# Shaping a nanobody against a Mycoplasmopsis surface protein

A glutamate lies on one strand of this binding site, offering both a negative charge and a stretch of backbone for hydrogen bonding. It belongs to our target, the lipoprotein 17-related variable surface protein of Mycoplasmopsis pulmonis, shown here as what may be a single domain.

Target sequence: MSSNNEQGKVKTFLDKIVLVQLKEASKEKVRLPSKAQAIESADVTLLGENNAELMVPNGITLTIEHIRDANEKAADDAQGSLKVKVKLVKENDSQEKVVTLLGLKKTSTE

Starting nanobody (VHH): DVQLVESGGGLVQPGGSLRLSCAASESIAGINEMAWYRQGPGEQRELVAVINSGGKTWYADSVKGRFTISRDNAKNMVYLLMSNLRPEDTAVYYCNRLDGGPWGQGTQVTVSS

Folding the sequences together gives this model.
Amino acid sequence: MSSNNEQGKVKTFLDKIVLVQLKEASKEKVRLPSKAQAIESADVTLLGENNAELMVPNGITLTIEHIRDANEKAADDAQGSLKVKVKLVKENDSQEKVVTLLGLKKTSTE
Amino acid sequence: DVQLVESGGGLVQPGGSLRLSCAASESIAGINEMAWYRQGPGEQRELVAVINSGGKTWYADSVKGRFTISRDNAKNMVYLLMSNLRPEDTAVYYCNRLDGGPWGQGTQVTVSS
């Protein structure tokens, strides 16, 4: 038996995150995905089901990380999409997943 | 690459409904974010709706409450149910992976009285 309620809290919250959105206040970072500067947790809104804005629970640390694997395409300038790693940490519990960041610039569709 | 074929478009009156379908050439069960986009006359292609592998959704403000995205992984289909259509919804609609991929021909939706 384990006290999974505290350890499972990170995973449960991570599973609610559908997308991340660049905040209006961070519009100076709006660039093509291939040119995006470091996007930090303060720059994004976490979006859940049906566009619900999510708030990070007390005690959980959110980090937004860029994908650095050269063989993995993280940026698509035509779609204005950038894959980012959402990492959540509370004490010994660390969970992460890749989601798409919205709000960046895109090229014309052709 | 997954090939995607859109269908179900047509001419409808304002207030009408349409259901768009997107058939994938391969399994979509392993694809996280599937999406519908649209491109109106003289406009850039814009994101309309997203559904992830867990069935959770996101909608552009202009369509929220009127459009419903769904996916059927067993049939390799993505759908967009459009209700209460307005003239500004007139566009070619495309489905795709949110993280990128080849575009299909799209399906034309025209909302006109």

All structures and outcomes here are computed, and none has been tested experimentally. Numbering runs sequentially along each chain rather than following an antibody scheme. Every replacement is in the binder, and each variant is built on and compared with the reference, the best design so far.

## 1. Positions 33, 56 and 100

Is combining glutamate 33 to histidine, lysine 56 to arginine and glycine 100 to serine an improvement or a regression?

Prediction: A large regression. In the starting design, these positions reach the target's Thr100, Val18 and Glu49, and Gln79, respectively. The model cannot place the variant reliably, and no single replacement can be blamed.

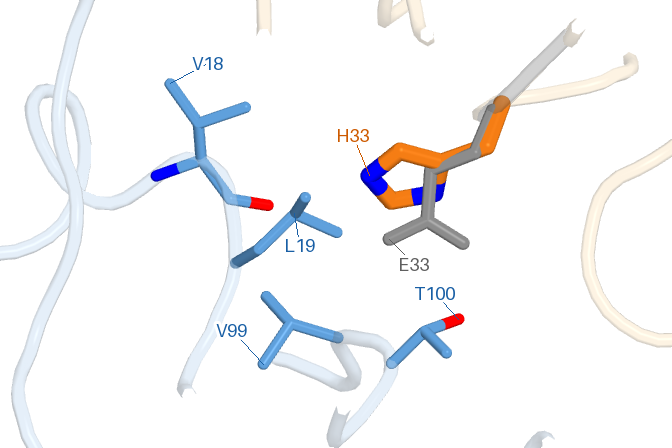
Glutamate 33 to histidine, overlaid on the earlier pose near target Val99 and Thr100, with the old side chain gray, the new one orange and target residues blue. Each close-up shows one of several predicted models, with close polar atoms joined by dashes; the text counts only contacts that most of the models share.

## 2. Position 56

Does lysine 56 to arginine alone enhance affinity?

Prediction: No, it diminishes it. This CDR2 side chain keeps its contact with target Glu49 but trades Val18 for Lys16, another positive residue. The binder's Arg97 and Gly100 also lose backbone hydrogen bonds to target Gln79, which may contribute.

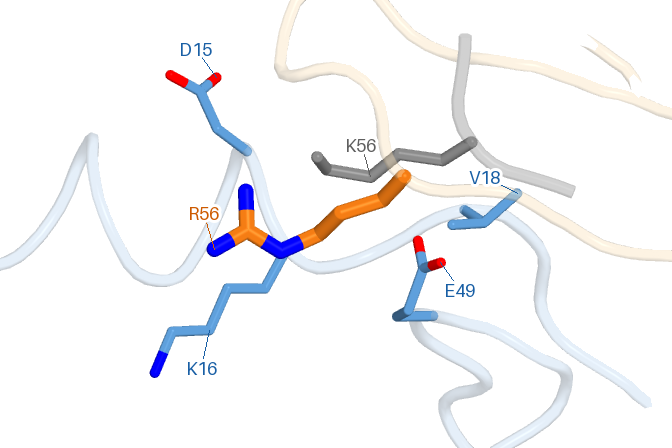
Lysine 56 to arginine beside target Lys16, Val18 and Glu49.

## 3. Position 101

In which direction does glycine 101 to valine push binding?

Prediction: Sharply downward. The glycine grazes target Asp76 and Gln79, while valine finds no lasting partner. CDR3 loses backbone bonds to target Gln79 and Ser81, suggesting that its shape depends on glycine's flexibility.

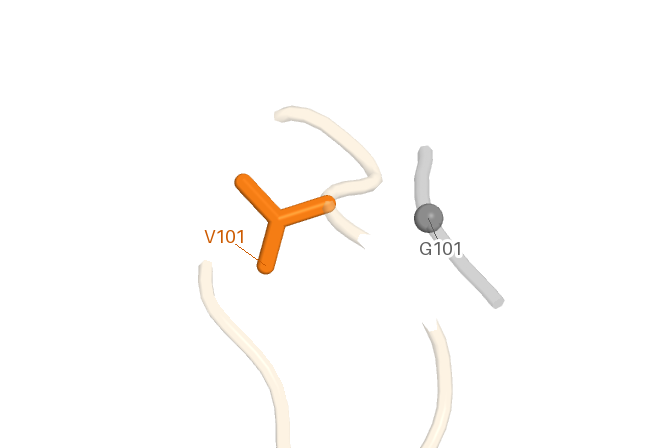
Glycine 101 to valine, with no target residue near enough to draw.

## 4. Position 52

Is asparagine 52 to isoleucine favourable for binding?

Prediction: No, unfavourable. Isoleucine turns a glancing contact with target Val18 into hydrophobic packing. However, CDR3 loses backbone bonds to target Gln79 and Ser81, perhaps outweighing that gain.

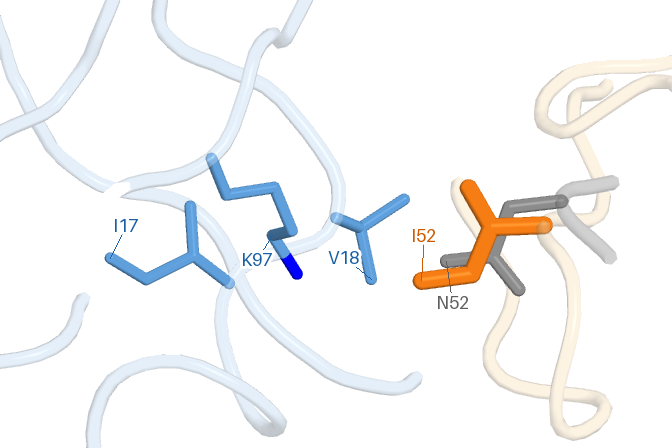
Asparagine 52 to isoleucine near target Ile17, Val18 and Lys97.

## 5. Position 52 again

Would asparagine 52 to arginine be a step backward?

Prediction: No, more like standing still. Arginine lies against target Val18 and hydrogen-bonds to the backbone of Val98, but approaches the similarly charged Lys97. The binder's Thr57 also loses bonds to target Glu49 and Asn50, so gains and losses plausibly cancel.

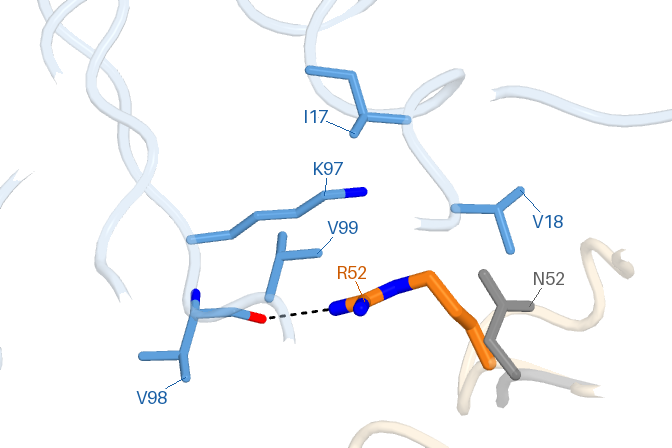
Asparagine 52 to arginine near target Val18, Lys97 and Val98.

## 6. Position 59

Does tyrosine 59 to proline improve binding or set it back?

Prediction: A major setback, with no dependable pose. The tyrosine's backbone hydrogen-bonds to target Asn51. Proline lacks an amide hydrogen and constrains the chain, either of which could disrupt this part of CDR2.

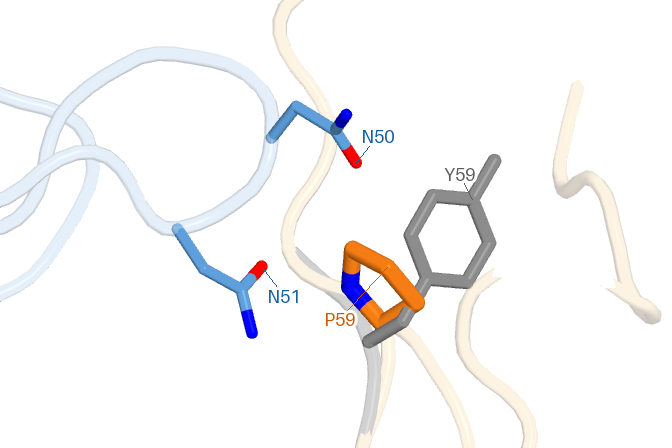
Tyrosine 59 to proline, overlaid on the earlier pose near target Asn50 and Asn51.

## 7. Positions 55, 56 and 57

Do glycine 55 to tyrosine, lysine 56 to arginine and threonine 57 to arginine together enhance affinity?

Prediction: Yes, and this variant becomes the reference. The binder's Arg57 replaces threonine's side-chain hydrogen bond to target Glu49 with a salt bridge, keeping the backbone bonds to Glu49 and Asn50. Its neighbour Arg56 bonds to the backbone of target Asp15 and rests on Lys16 and Val18. Position 55 still only brushes the target.

Charge pairing is an appealing explanation, but the credit belongs to the trio. Notably, arginine 56 was unfavourable alone.

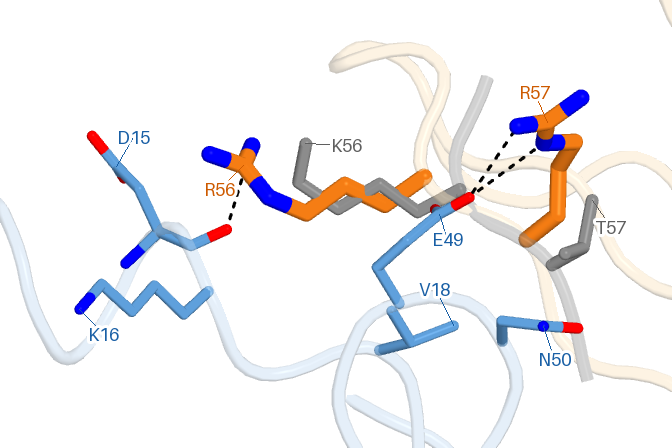
Threonine 57 to arginine and lysine 56 to arginine beside target Asp15, Lys16, Glu49 and Asn50.

## 8. Position 99

Which way does aspartate 99 to leucine move binding?

Prediction: Upward, giving a new reference. This CDR3 aspartate touches target Lys83, although the starting design's salt bridge there is already gone. Leucine keeps the contact and spreads across target Lys73, Ala74, Ala75 and Asp76. Alanine methyl groups and the carbon stems of lysines probably make this charged-looking patch hospitable to a nonpolar side chain.

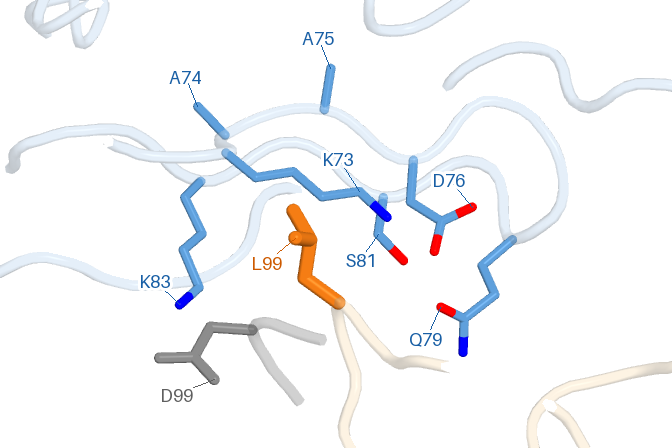
Aspartate 99 to leucine beside target Lys73 through Asp76 and Lys83.

## 9. Positions 33, 56 and 57

Is combining glutamate 33 to tyrosine, arginine 56 to leucine and arginine 57 to threonine favourable?

Prediction: No, strongly unfavourable, and the pose becomes uncertain. The replaced side chains supplied hydrogen bonds to target Thr100 and Asp15 and the salt bridge to Glu49. Any of those could matter.

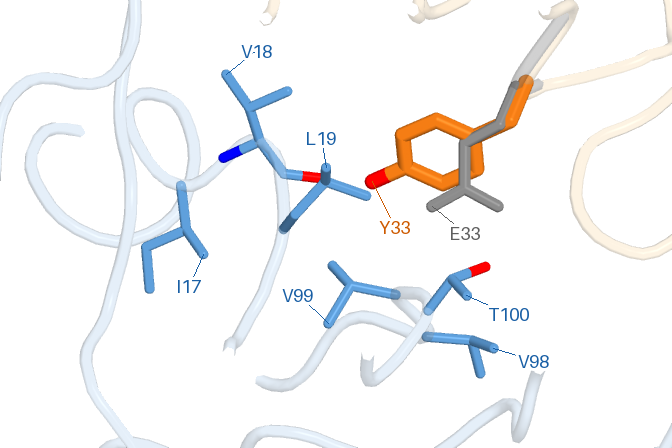
Glutamate 33 to tyrosine, overlaid on the earlier pose near target Val18 and Thr100.

## 10. Positions 55, 56 and 58

Would tyrosine 55 to lysine, arginine 56 to tyrosine and tryptophan 58 to histidine set binding back?

Prediction: No, it holds about level, and the reference stays. The binder's Tyr56 packs against target Asp15 and Lys16 without arginine's hydrogen bond. Histidine at 58 gives up target Leu102, keeps Leu19, reaches Val18 and hydrogen-bonds to Asn51. Position 55 remains peripheral, and the other exchanges may balance out.

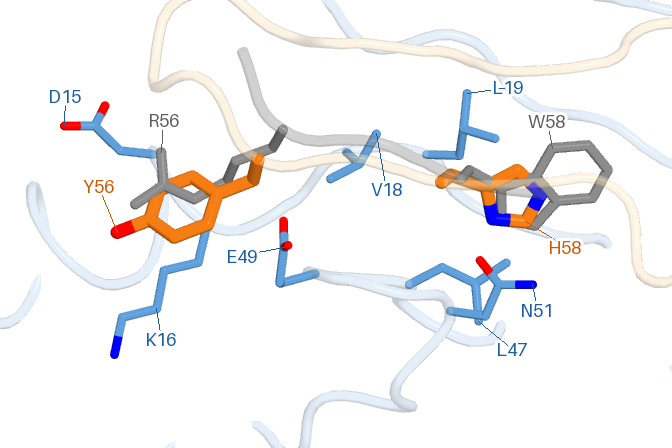
Tryptophan 58 to histidine and arginine 56 to tyrosine near target Asp15, Lys16, Leu19 and Asn51.

## 11. Position 98

Is leucine 98 to isoleucine an improvement or a regression?

Prediction: An improvement, carried forward as the reference. Both side chains sit against target Thr100, and the variant actually loses backbone bonding to target Ser81 and Asn50. The contacts do not explain the gain.

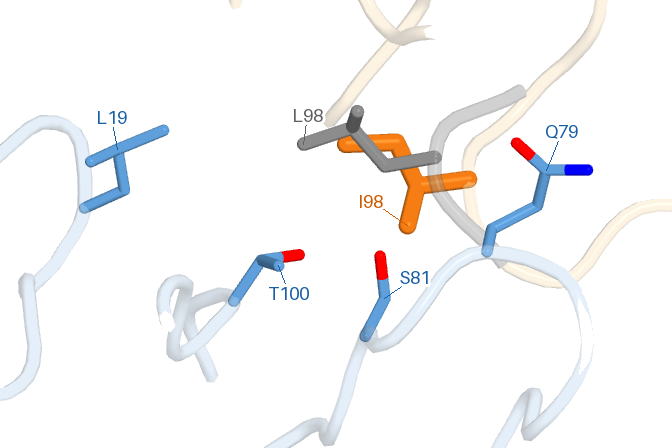
Leucine 98 to isoleucine near target Ser81 and Thr100.

## 12. Position 32

Does asparagine 32 to phenylalanine raise affinity?

Prediction: No, it lowers it. Asparagine skims target Val98, and the ring merely skims Lys97 as well. Next door in CDR1, the binder's Glu33 loses its bond to the backbone of target Thr100, a possible cost of the added bulk.

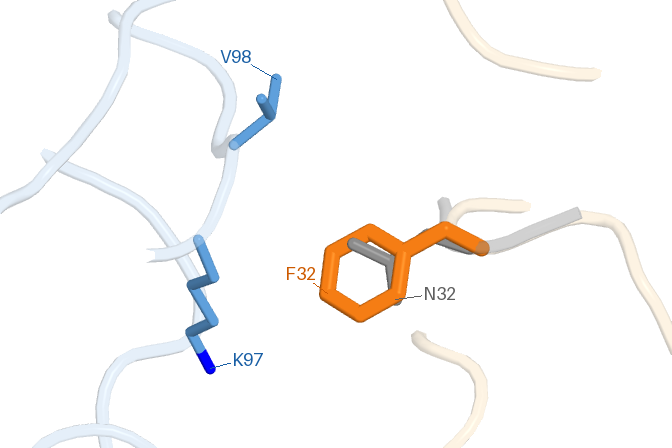
Asparagine 32 to phenylalanine near target Lys97 and Val98.

## 13. Position 57

In which direction does arginine 57 to tyrosine push binding?

Prediction: Steeply downward. Tyrosine hydrogen-bonds to target Glu49 and keeps the backbone pairing with Asn50, but loses the salt bridge and the backbone bond to Glu49. A neutral ring appears to be a poor substitute for a flexible positive side chain.

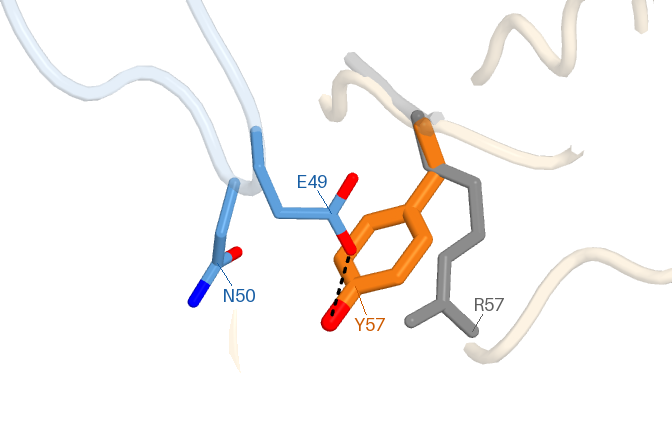
Arginine 57 to tyrosine beside target Glu49 and Asn50.

## 14. Positions 52, 58 and 59

Are asparagine 52 to threonine, tryptophan 58 to phenylalanine and tyrosine 59 to asparagine favourable together?

Prediction: No, very unfavourable. Threonine settles against target Val18, phenylalanine keeps tryptophan's partners and adds target Leu47, and the backbone bond from position 59 to target Asn51 survives. Nothing in these contacts accounts for the drop.

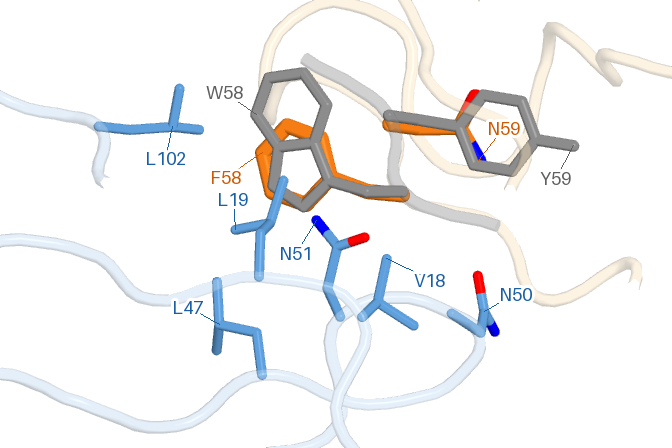
Tryptophan 58 to phenylalanine and tyrosine 59 to asparagine near target Leu19, Leu47, Asn51 and Leu102.

## 15. Positions 55, 57 and 99

Would tyrosine 55 to phenylalanine, arginine 57 to leucine and leucine 99 to asparagine be a step backward?

Prediction: Yes, a long one. Position 55 stays marginal, while leucine at 57 keeps the backbone bonds but cannot form the salt bridge to target Glu49. Asparagine trades packing on target Lys73, Ala74 and Ala75 for hydrogen bonds to Ala74 and Ser81. Either loss could be responsible.

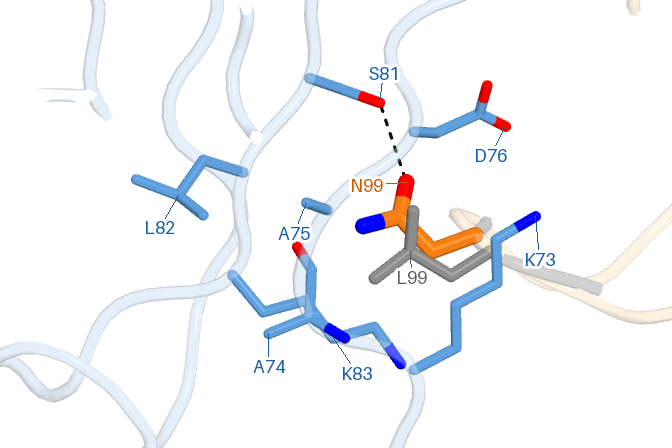
Leucine 99 to asparagine near target Ala74, Asp76, Ser81 and Lys83.

## 16. Position 98 again

Does isoleucine 98 to methionine improve binding or weaken it?

Prediction: Neither; it performs on par, so isoleucine stays. Methionine also rests on target Thr100. New binder contacts with target Leu19, Gln79 and Val98 may offset the binder's Leu99 slipping off target Ala75 and Asp76.

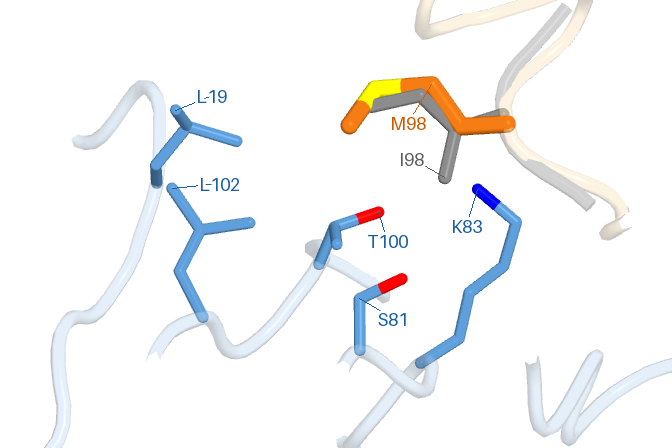
Isoleucine 98 to methionine near target Lys83, Thr100 and Leu102.

## 17. Position 99 again

Does leucine 99 to isoleucine enhance affinity?

Prediction: No, it diminishes it. Isoleucine keeps all of leucine's partners and adds target Ser81 and Leu82, while CDR3 gains backbone bonds. The contacts leave the decline unexplained, though branching next to the backbone might strain the loop.

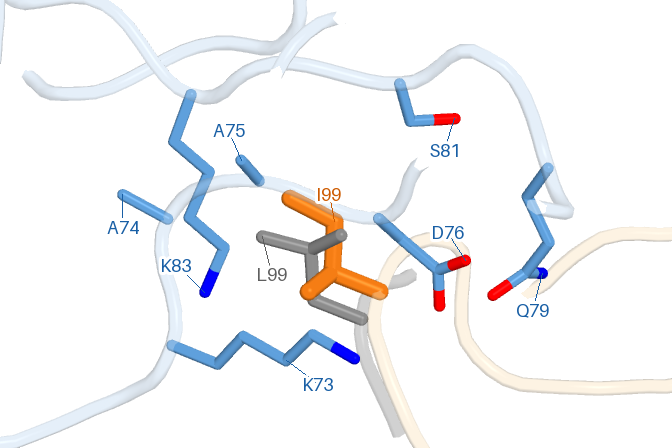
Leucine 99 to isoleucine beside target Lys73 through Asp76, Ser81 and Lys83.

## 18. Position 50

Where does valine 50 to asparagine take binding?

Prediction: Far downward, with no trustworthy pose. This CDR2 valine has only a light contact with target Leu19. A polar amide may suit that nonpolar neighbourhood poorly, or it may unsettle the binder itself.

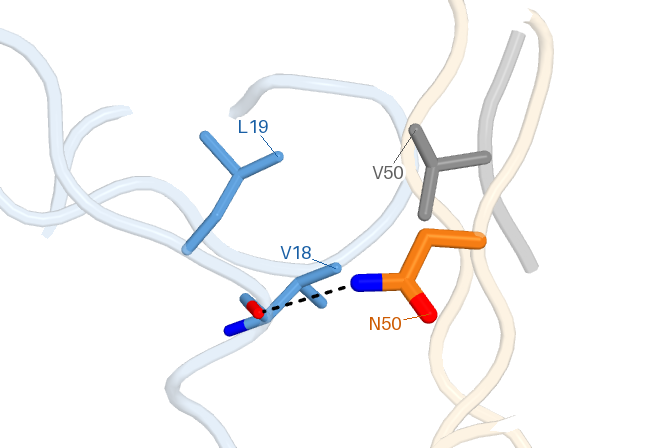
Valine 50 to asparagine, overlaid on the earlier pose near target Val18 and Leu19.

## 19. Position 33

Is glutamate 33 to tyrosine favourable on its own?

Prediction: No, severely unfavourable, and the model cannot settle on a pose. Glutamate hydrogen-bonds to both the side chain and backbone of target Thr100, which a bulky ring probably cannot reproduce. This replacement alone could account for variant 9's outcome.

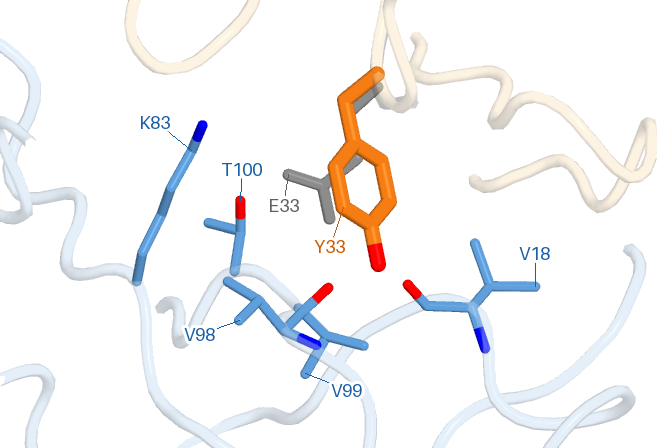
Glutamate 33 to tyrosine, overlaid on the earlier pose near target Val98, Val99 and Thr100.

## What this target wants

The best design is variant 11, which has a confidently modelled interface and is predicted to bind far better than the start. It carries glycine 55 to tyrosine, lysine 56 to arginine, threonine 57 to arginine, leucine 98 to isoleucine and aspartate 99 to leucine.

Final sequence: DVQLVESGGGLVQPGGSLRLSCAASESIAGINEMAWYRQGPGEQRELVAVINSGYRRWYADSVKGRFTISRDNAKNMVYLLMSNLRPEDTAVYYCNRILGGPWGQGTQVTVSS

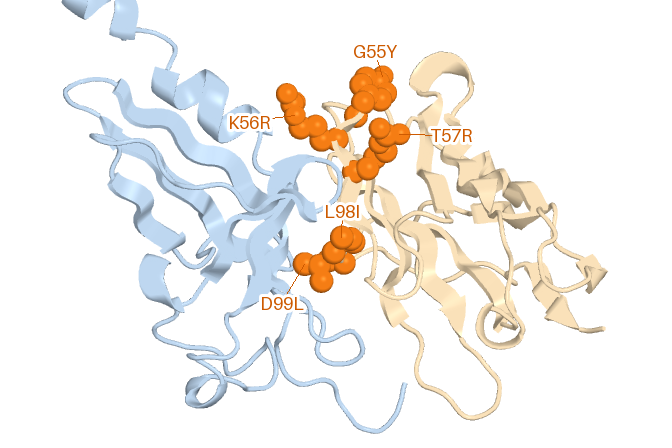
The final complex, with the target pale blue, the binder pale orange and the changed side chains as orange spheres.

The predictions favor a binder with glutamate at 33 to hydrogen-bond with target Thr100, arginine at 57 to pair with target Glu49, and a CDR2 backbone able to bond along target Glu49 to Asn51. In CDR3, they favor isoleucine or methionine at 98 against target Thr100, and leucine at 99 across target Lys73 to Asp76 and Lys83. The binder's Arg56 and Trp58 cover target Lys16, Val18, Leu19 and Leu102, although a combination placing tyrosine and histidine there does about as well.

The predictions argue against aromatic rings at binder positions 32, 33 and 57, asparagine at 50, proline at 59 and valine in place of Gly101. They also disfavor isoleucine at 52 and 99, even though it adds contacts at both.